The site on this cupin domain poses a mixed chemical problem: exposed hydrophobic side chains lie among acids and bases, across both strands and loops. A binder has to cover the greasy surfaces while leaving nearby charges with partners or access to water.

Target sequence: MRAADRSAIGSAESGLSEELLSPGLTGGFEMIRSVFAPGAESEGLRPARESEHGGVVISGTLILTIGARRFELGTGDSFQFAGQPYAWKNPGEIPTEVIWIVAPPVY

Starting binder, an 89-residue helical miniprotein: SEIVRRAIRLLREFKLKSRRLQSASELIKKFKKFLKGLSNFNLNGEFKEFLEFAEFSLDEMEKNNASAEDIRKFVKVFVESFVELINEQ

A model of the two together, with the target as the first chain:
């Protein structure tokens, strides 16, 4: 799928901008580009669902809290988790870009 | 066609936004609004019947106090069926 054919879905929630990268509507996983504005922070813990989450930080820094554990992720760092509530924060002064994978897709 | 492509983009937007919703009532409200938006695209009769079935099914789920999880399962079936209809064109 060409980048120009994707719709960016901006979020008023806490400075997170998401774009669905998956070219199809169905499949075993979703690819999402997440851009976190400087200082952006989730509104508390996002709920645990059965889906597995994974990703890689393309640029910037992301604090990712998974359950009771906190991780500081820099450019090139990756993460993977399932079945746990999580929270995120961009502690830096530049946007943080992450390629975020969810499997199976959340509907 | 261009109309079908616009419908697909609307579905992609709905899919991405609906996954953030936590309650059945919010999901149903969003889904109904989305279906109304699709009906305005003047799609062919097969798509029109598909949308009417989806609206009926969603109304029945609302009447029966379906859970958010049940509604998400229906969203999945809807998306899969929509893709099948497009591929048959």
């Amino acid at each position: 799928m060409r980048a120009a054919d994707r719709s960016a879905i901006g979020s008023a929630e806490s400075g997170l901008s998401e774009e669905l990268l998956s070219p199809g509507l169905t499949g075993g996983f979703e690819m999402i580009r997440s851009v976190f504005a400087p200082g952006a922070e989730s509104e508390g813990l996002r709920p645990a669902r059965e889906s597995e989450h994974g990703g890689v930080v393309i640029s910037g820094t992301l604090i990712l809290t998974i359950g009771a554990r906190r991780f500081e992720l820099g450019t090139g760092d990756s993460f993977q988790f399932a079945g746990q509530p999580y929270a995120w924060k961009n502690p830096g002064e530049i946007p943080t870009e992450v390629i975020w994978i969810v499997a199976p897709p959340v509907y | 066609s261009e109309i079908v492509r616009r419908a697909i983009r609307l579905l992609r937007e709905f899919k991405l936004k609906s996954r953030r919703l936590q309650s059945a009532s919010e999901l149903i409200k969003k889904f109904k609004k989305f279906l109304k938006g699709l009906s305005n695209f003047n799609l062919n009769g097969e798509f029109k019947e598909f949308l009417e079935f989806a609206e009926f099914s969603l109304d029945e789920m609302e009447k029966n106090n379906a859970s958010a999880e049940d509604i998400r399962k229906f969203v999945k079936v809807f998306v899969e069926s929509f893709v099948e209809l497009i591929n048959e064109q």

Every structure and binding outcome here was computed, and none was measured. Each design was built from, and compared with, the best one so far, called the baseline.

## Design 1: Histidine at 20

The substitution p.Arg20His sat in helix 1, where the old arginine's contacts were unknown because the starting binder could not be reliably placed. It strongly favored predicted binding and became the baseline. His20 nestled against the target's Glu18 and Arg46, hydrogen bonding to both. Histidine can both donate and accept hydrogen bonds, which may suit this acid-base pair.

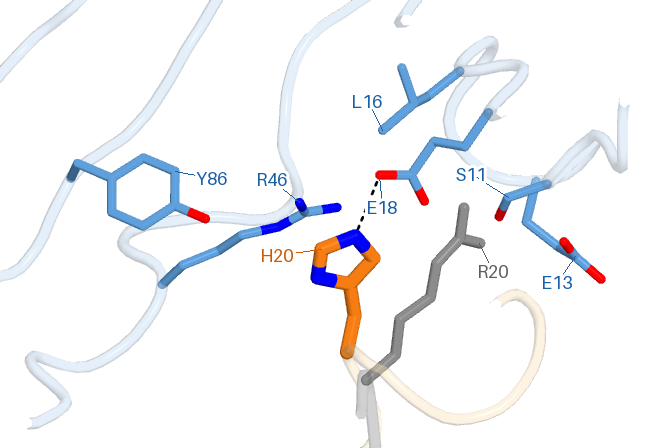
The p.Arg20His site, with the old side chain gray, the new one orange, and target residues including Glu18 and Arg46 blue. Here and below, any dashes link polar atoms that lie close in one sampled model; the text goes by what most predictions agree on, which may be fewer bonds.

## Design 2: Aspartate and lysine

In p.Gln22Asp/p.Arg72Lys, the loop glutamine had touched target Pro47. The helix 4 arginine had lain against target Tyr107, hydrogen bonding to its backbone, close to the like-charged target Arg49. Basically, the pair pushed predicted binding downward and was dropped. Asp22 found no lasting partner, while Lys72 lost the hydrogen bond and kept the likely repulsion.

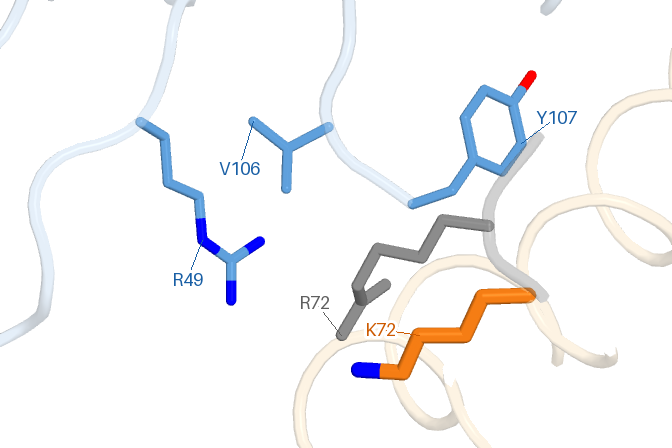
The p.Arg72Lys site beside target Arg49, Val106 and Tyr107.

## Design 3: A ring at 16

Before p.Leu16Phe, this helix 1 leucine rested on target Ile9, Glu18, Glu19 and Leu20. With the substitution, the binder ended up binding far worse in the prediction, so leucine stayed. Phenylalanine also reached target Ile32, but binder Glu13, Lys15 and Arg19 lost contacts, suggesting that its bulk displaced the helix.

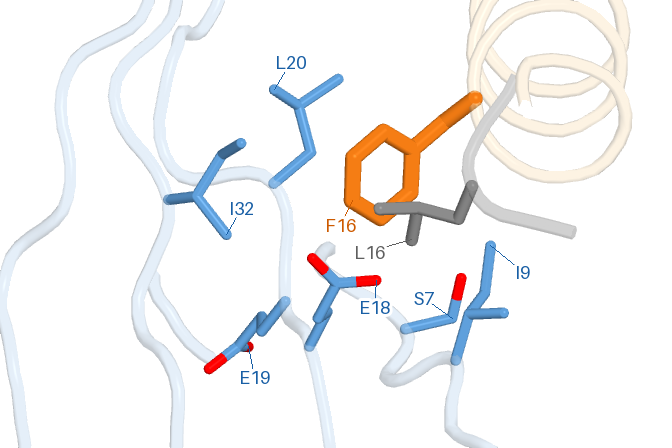
The p.Leu16Phe site among target Ile9, Leu20 and Ile32.

## Design 4: Two amides

The substitutions p.Arg72Gln/p.Glu80Gln replaced the arginine on target Tyr107 and a helix 4 glutamate grazing target Thr26. This variant was predicted to bind much less strongly than the baseline and was discarded. Gln80 settled against Thr26, but Gln72 lacked the backbone hydrogen bond, and binder Arg19 lost its salt bridge to target Glu30. Removing charge apparently was not enough.

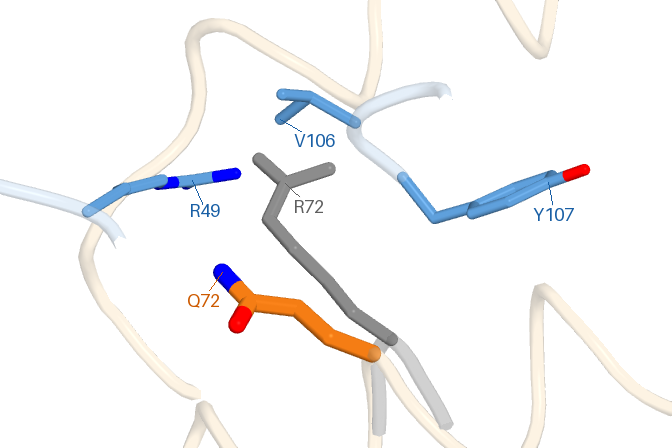
The p.Arg72Gln site near target Arg49 and Tyr107.

## Design 5: Tyrosine at 79

The helix 4 valine replaced in p.Val79Tyr had touched target Leu25 and Tyr107. The predicted effect on binding was very unfavorable, and valine stayed. Tyrosine kept both contacts and hydrogen bonded to the Leu25 backbone, but binder Leu11 lost its hold on that residue. The ring may have crowded a shared patch.

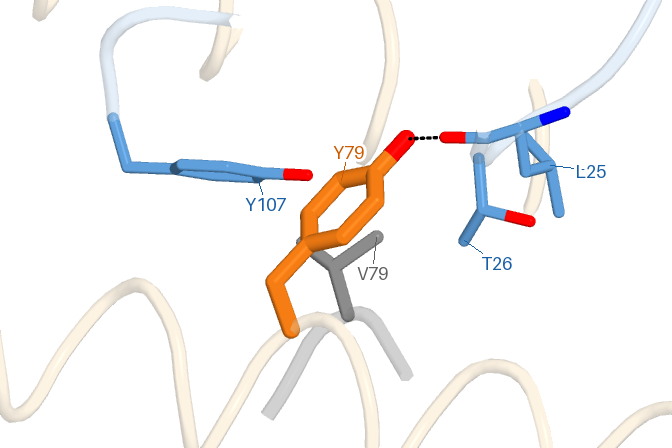
The p.Val79Tyr site with target Leu25, Thr26 and Tyr107.

## Design 6: Two leucines

In helix 1, p.Glu13Leu/p.Arg19Leu replaced a glutamate touching target Ile9 and an arginine that formed salt bridges with target Glu18 and Glu30 while lying against Ile32 and Val106. The computed verdict: binding worsened sharply, and the pair was rejected. The binder could no longer be placed with confidence. Losing the salt bridges is a plausible cause, though neither substitution was tested alone.

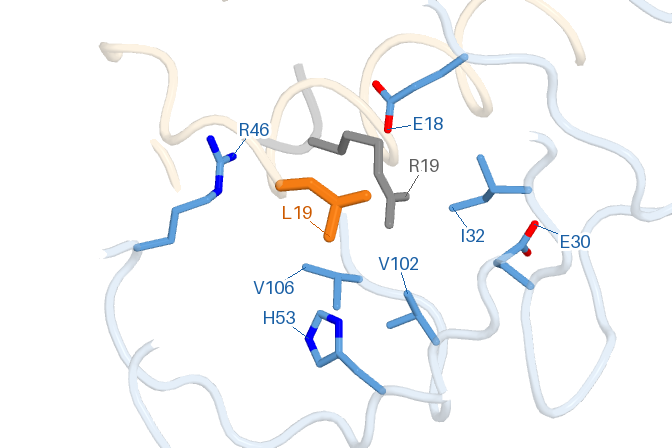
The p.Arg19Leu site with target Glu18, Glu30 and Ile32.

## Design 7: Swapping bases

With p.Lys48Arg/p.Arg72Lys, a helix 3 lysine lacking stable target contacts changed alongside the arginine on target Tyr107. Together they strongly disfavored predicted binding and were dropped. Arg48 stayed disengaged, and Lys72 again missed the backbone hydrogen bond. The contacts do not explain why this fared so poorly compared with the milder loss in design 2.

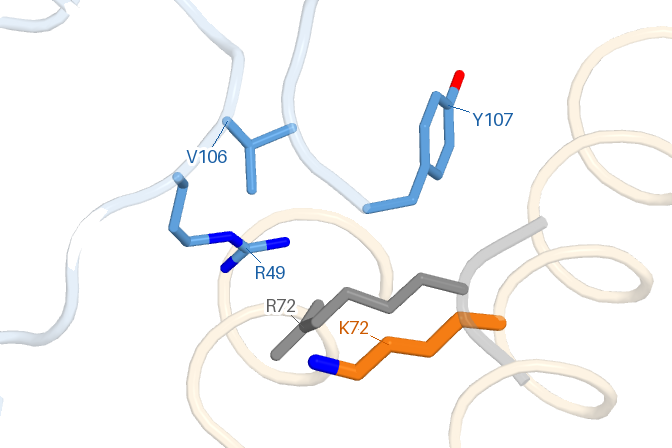
The p.Arg72Lys site with target Arg49 and Tyr107.

## Design 8: Three charges removed

The set p.Arg12Gln/p.Arg72Phe/p.Glu80Asn altered the helix 4 contacts with target Tyr107 and Thr26, plus a helix 1 arginine that touched target Met1 and hydrogen bonded to the backbone at target Leu20 and Ser22. It pushed predicted binding far downward and was discarded. Gln12 merely touched Leu20, Phe72 left Tyr107 for target Arg49, and Asn80 had no steady partner. The lost backbone hydrogen bonds probably contributed.

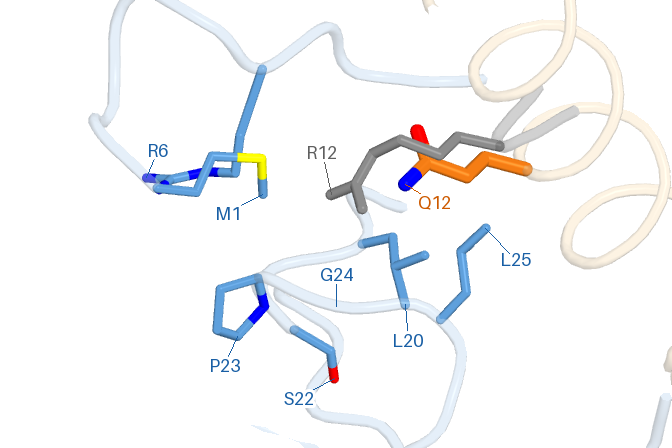
The p.Arg12Gln site near target Met1, Leu20 and Ser22.

## Design 9: Resizing side chains

In p.Ser57Thr/p.Arg72Ala/p.Val75Ile, the helix 3 serine had no regular target contact, while both helix 4 residues touched target Tyr107. As for this trio, the modelled binder ended up binding better and became the baseline. Thr57 stayed uninvolved, Ala72 and Ile75 met Tyr107, and binder Phe14 joined them. Alanine may have relieved repulsion from target Arg49 while leaving room for packing, though its share cannot be separated.

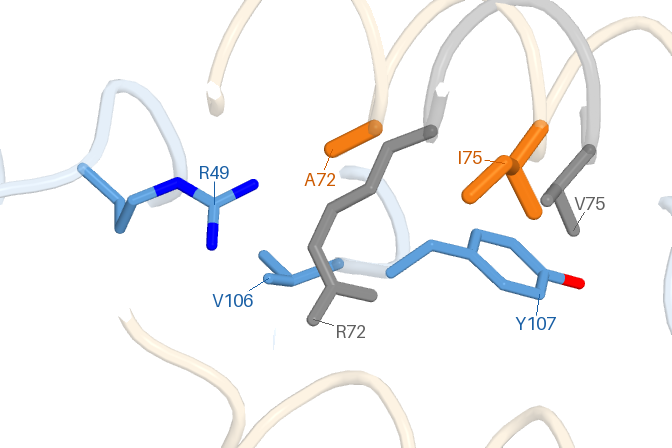
The p.Arg72Ala/p.Val75Ile sites with target Arg49 and Tyr107.

## Design 10: Glutamine and lysine

The residues replaced in p.Glu13Gln/p.Ala72Lys had touched target Ile9 and Tyr107, respectively. The variant was predicted to bind far less strongly than the baseline and was dropped. Gln13 hydrogen bonded to target Ser7, and Lys72 to the Tyr107 backbone. Positive charge returned beside target Arg49, however, and binder Phe14 and Ser18 left Tyr107, perhaps outweighing those bonds.

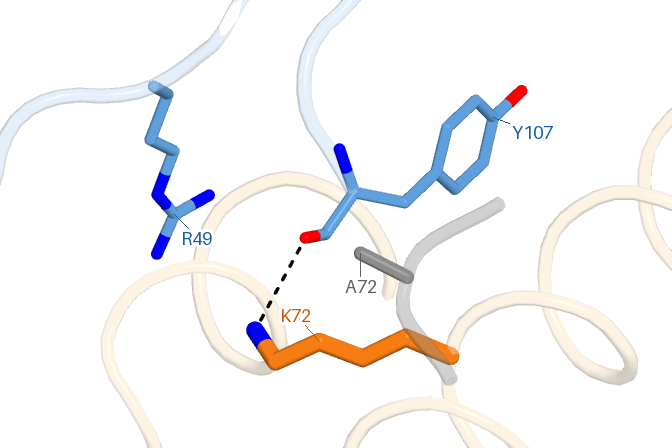
The p.Ala72Lys site beside target Arg49 and Tyr107.

## Design 11: Same charges, new shapes

In p.Arg5Lys/p.Glu69Asp, the helix 1 arginine had no stable partner, while the helix 4 glutamate formed a salt bridge with target Arg49 and touched target Glu50. The predicted effect was roughly null, so the baseline stood. Lys5 remained free and Asp69 kept the bridge, suggesting that either acid could serve.

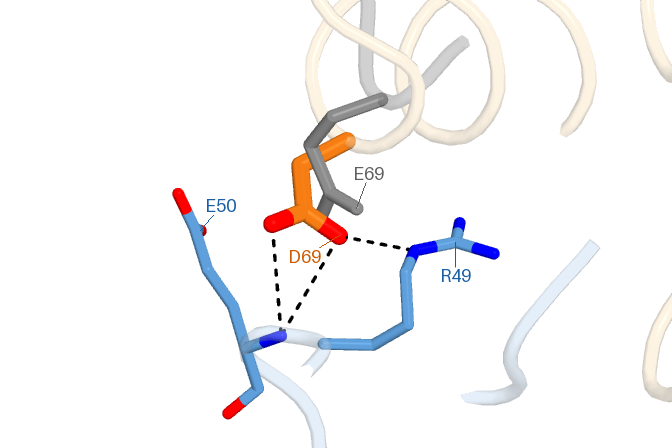
The p.Glu69Asp site with target Arg49 and Glu50.

## Design 12: At the margins

Before p.Lys17Arg/p.Ala68Leu, the helix 1 lysine only brushed target Ile9, and the helix 4 alanine had no lasting contact. The computed verdict: binding improved, and both were carried forward. Arg17 skimmed target Ile9 and Gly10, Leu68 leaned on target Arg49, and binder Glu69 gained a hydrogen bond to the target's Glu50 backbone. A better grip on that loop may explain the gain.

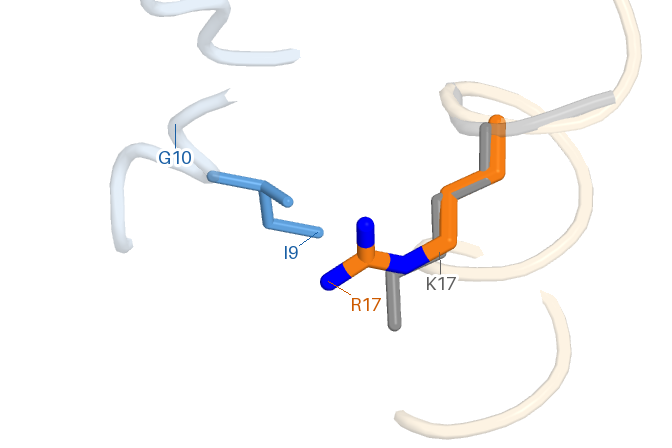
The p.Lys17Arg site near target Ile9 and Gly10.

## Design 13: Glutamine alone

Next, p.Glu13Gln revisited the glutamate on target Ile9. Its influence on predicted binding was about neutral, and glutamate stayed. Glutamine preserved the contact, so charge seemed dispensable here. This points toward Lys72 as the trouble in design 10, although the baseline had since changed.

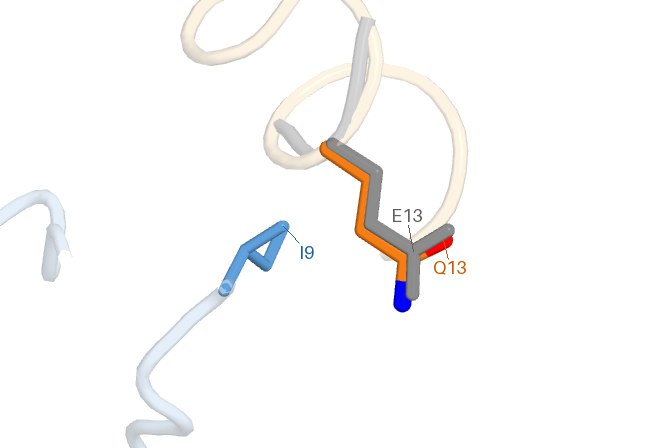
The p.Glu13Gln site beside target Ile9.

## Design 14: Tyrosine at 11

The substitution p.Leu11Tyr enlarged a helix 1 residue resting on target Leu25. Basically, it pushed predicted binding downward and was dropped. Tyrosine still touched Leu25, but binder Lys15 lost that contact and binder Phe14 left target Tyr107. The larger side chain may have unsettled its neighbors.

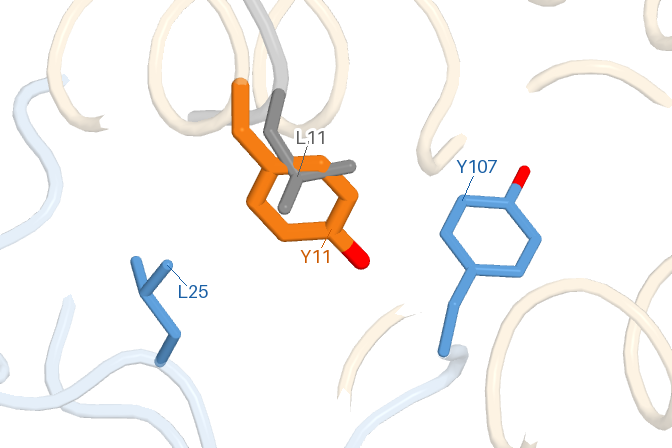
The p.Leu11Tyr site with target Leu25 and Tyr107.

## Design 15: Loop and tail

In p.Leu21Met/p.Gln22Asp/p.Glu88Gln, the loop leucine had grazed target Arg49, the glutamine had touched target Pro47, and the helix 4 glutamate had no steady partner. The modelled binder ended up binding better and became the baseline. Met21 made only glancing contacts and Gln88 no stable ones, but Asp22 formed a salt bridge with target Arg46. That bridge plausibly helped, though its absence in design 2 suggests it depends on context.

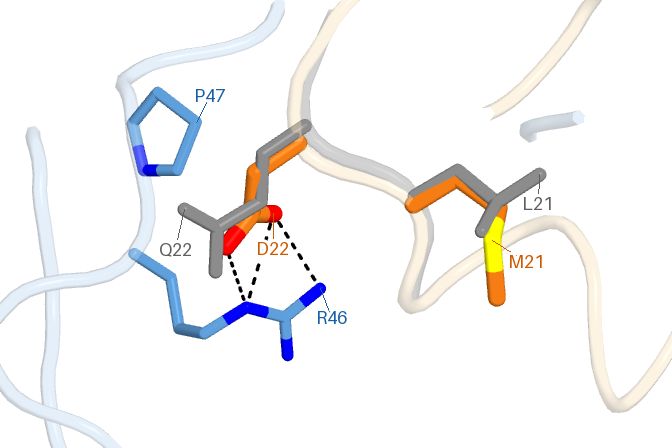
The p.Leu21Met/p.Gln22Asp sites near target Arg46 and Pro47.

## Design 16: Neighbors in helix 4

Both residues replaced in p.Leu68Met/p.Glu69Gln had engaged target Arg49, the glutamate through a salt bridge. The variant was predicted to bind less strongly than the baseline and was dropped. Met68 hardly reached Arg49, and Gln69 hydrogen bonded to target Glu50 but lost the bridge. Binder Lys73 also lost its salt bridge with Glu50, so weaker charge pairing was a likely cost.

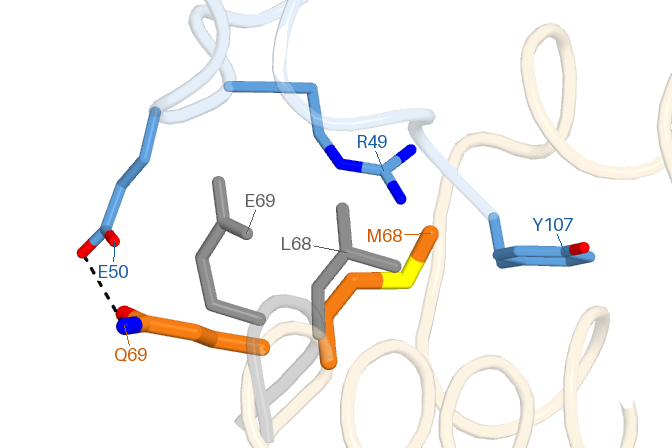
The p.Leu68Met/p.Glu69Gln sites with target Arg49 and Glu50.

## What this target wants

Design 15 was best overall, with a confidently modelled interface and far better predicted binding than the start. It combined the substitutions of designs 1, 9, 12 and 15.

Final sequence: SEIVRRAIRLLREFKLRSRHMDSASELIKKFKKFLKGLSNFNLNGEFKEFLEFAEFTLDEMEKNNASLEDIAKFIKVFVESFVELINQQ

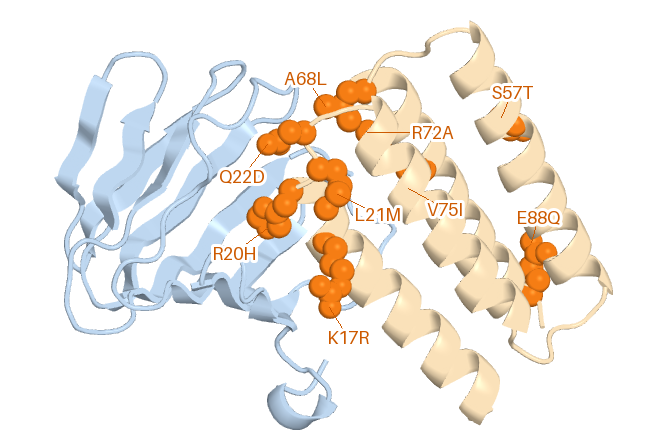
The final complex, with the target pale blue, the binder pale orange, and side chains that differ from the start as orange spheres.

The predictions favor a helix 1 with well-matched polar groups: His20 for target Glu18 and Arg46, Arg19 and Lys15 for the target's acids, and Arg12 for its exposed backbone. Aliphatic side chains suit the hydrophobic patches, with binder Leu16 on the strands and binder Leu11, Ile75 and Val79 around target Leu25 and Tyr107. Acids at binder positions 22 and 69 pair with target Arg46 and Arg49, supported by Leu68 and a small, neutral residue at 72, although these preferences came from combined substitutions.

The predictions argue against aromatic rings at binder positions 11, 16 and 79, positive charge at 72, and stripping the arginines from 12 and 19. An added hydrogen bond or contact is best judged alongside what its neighbors lose.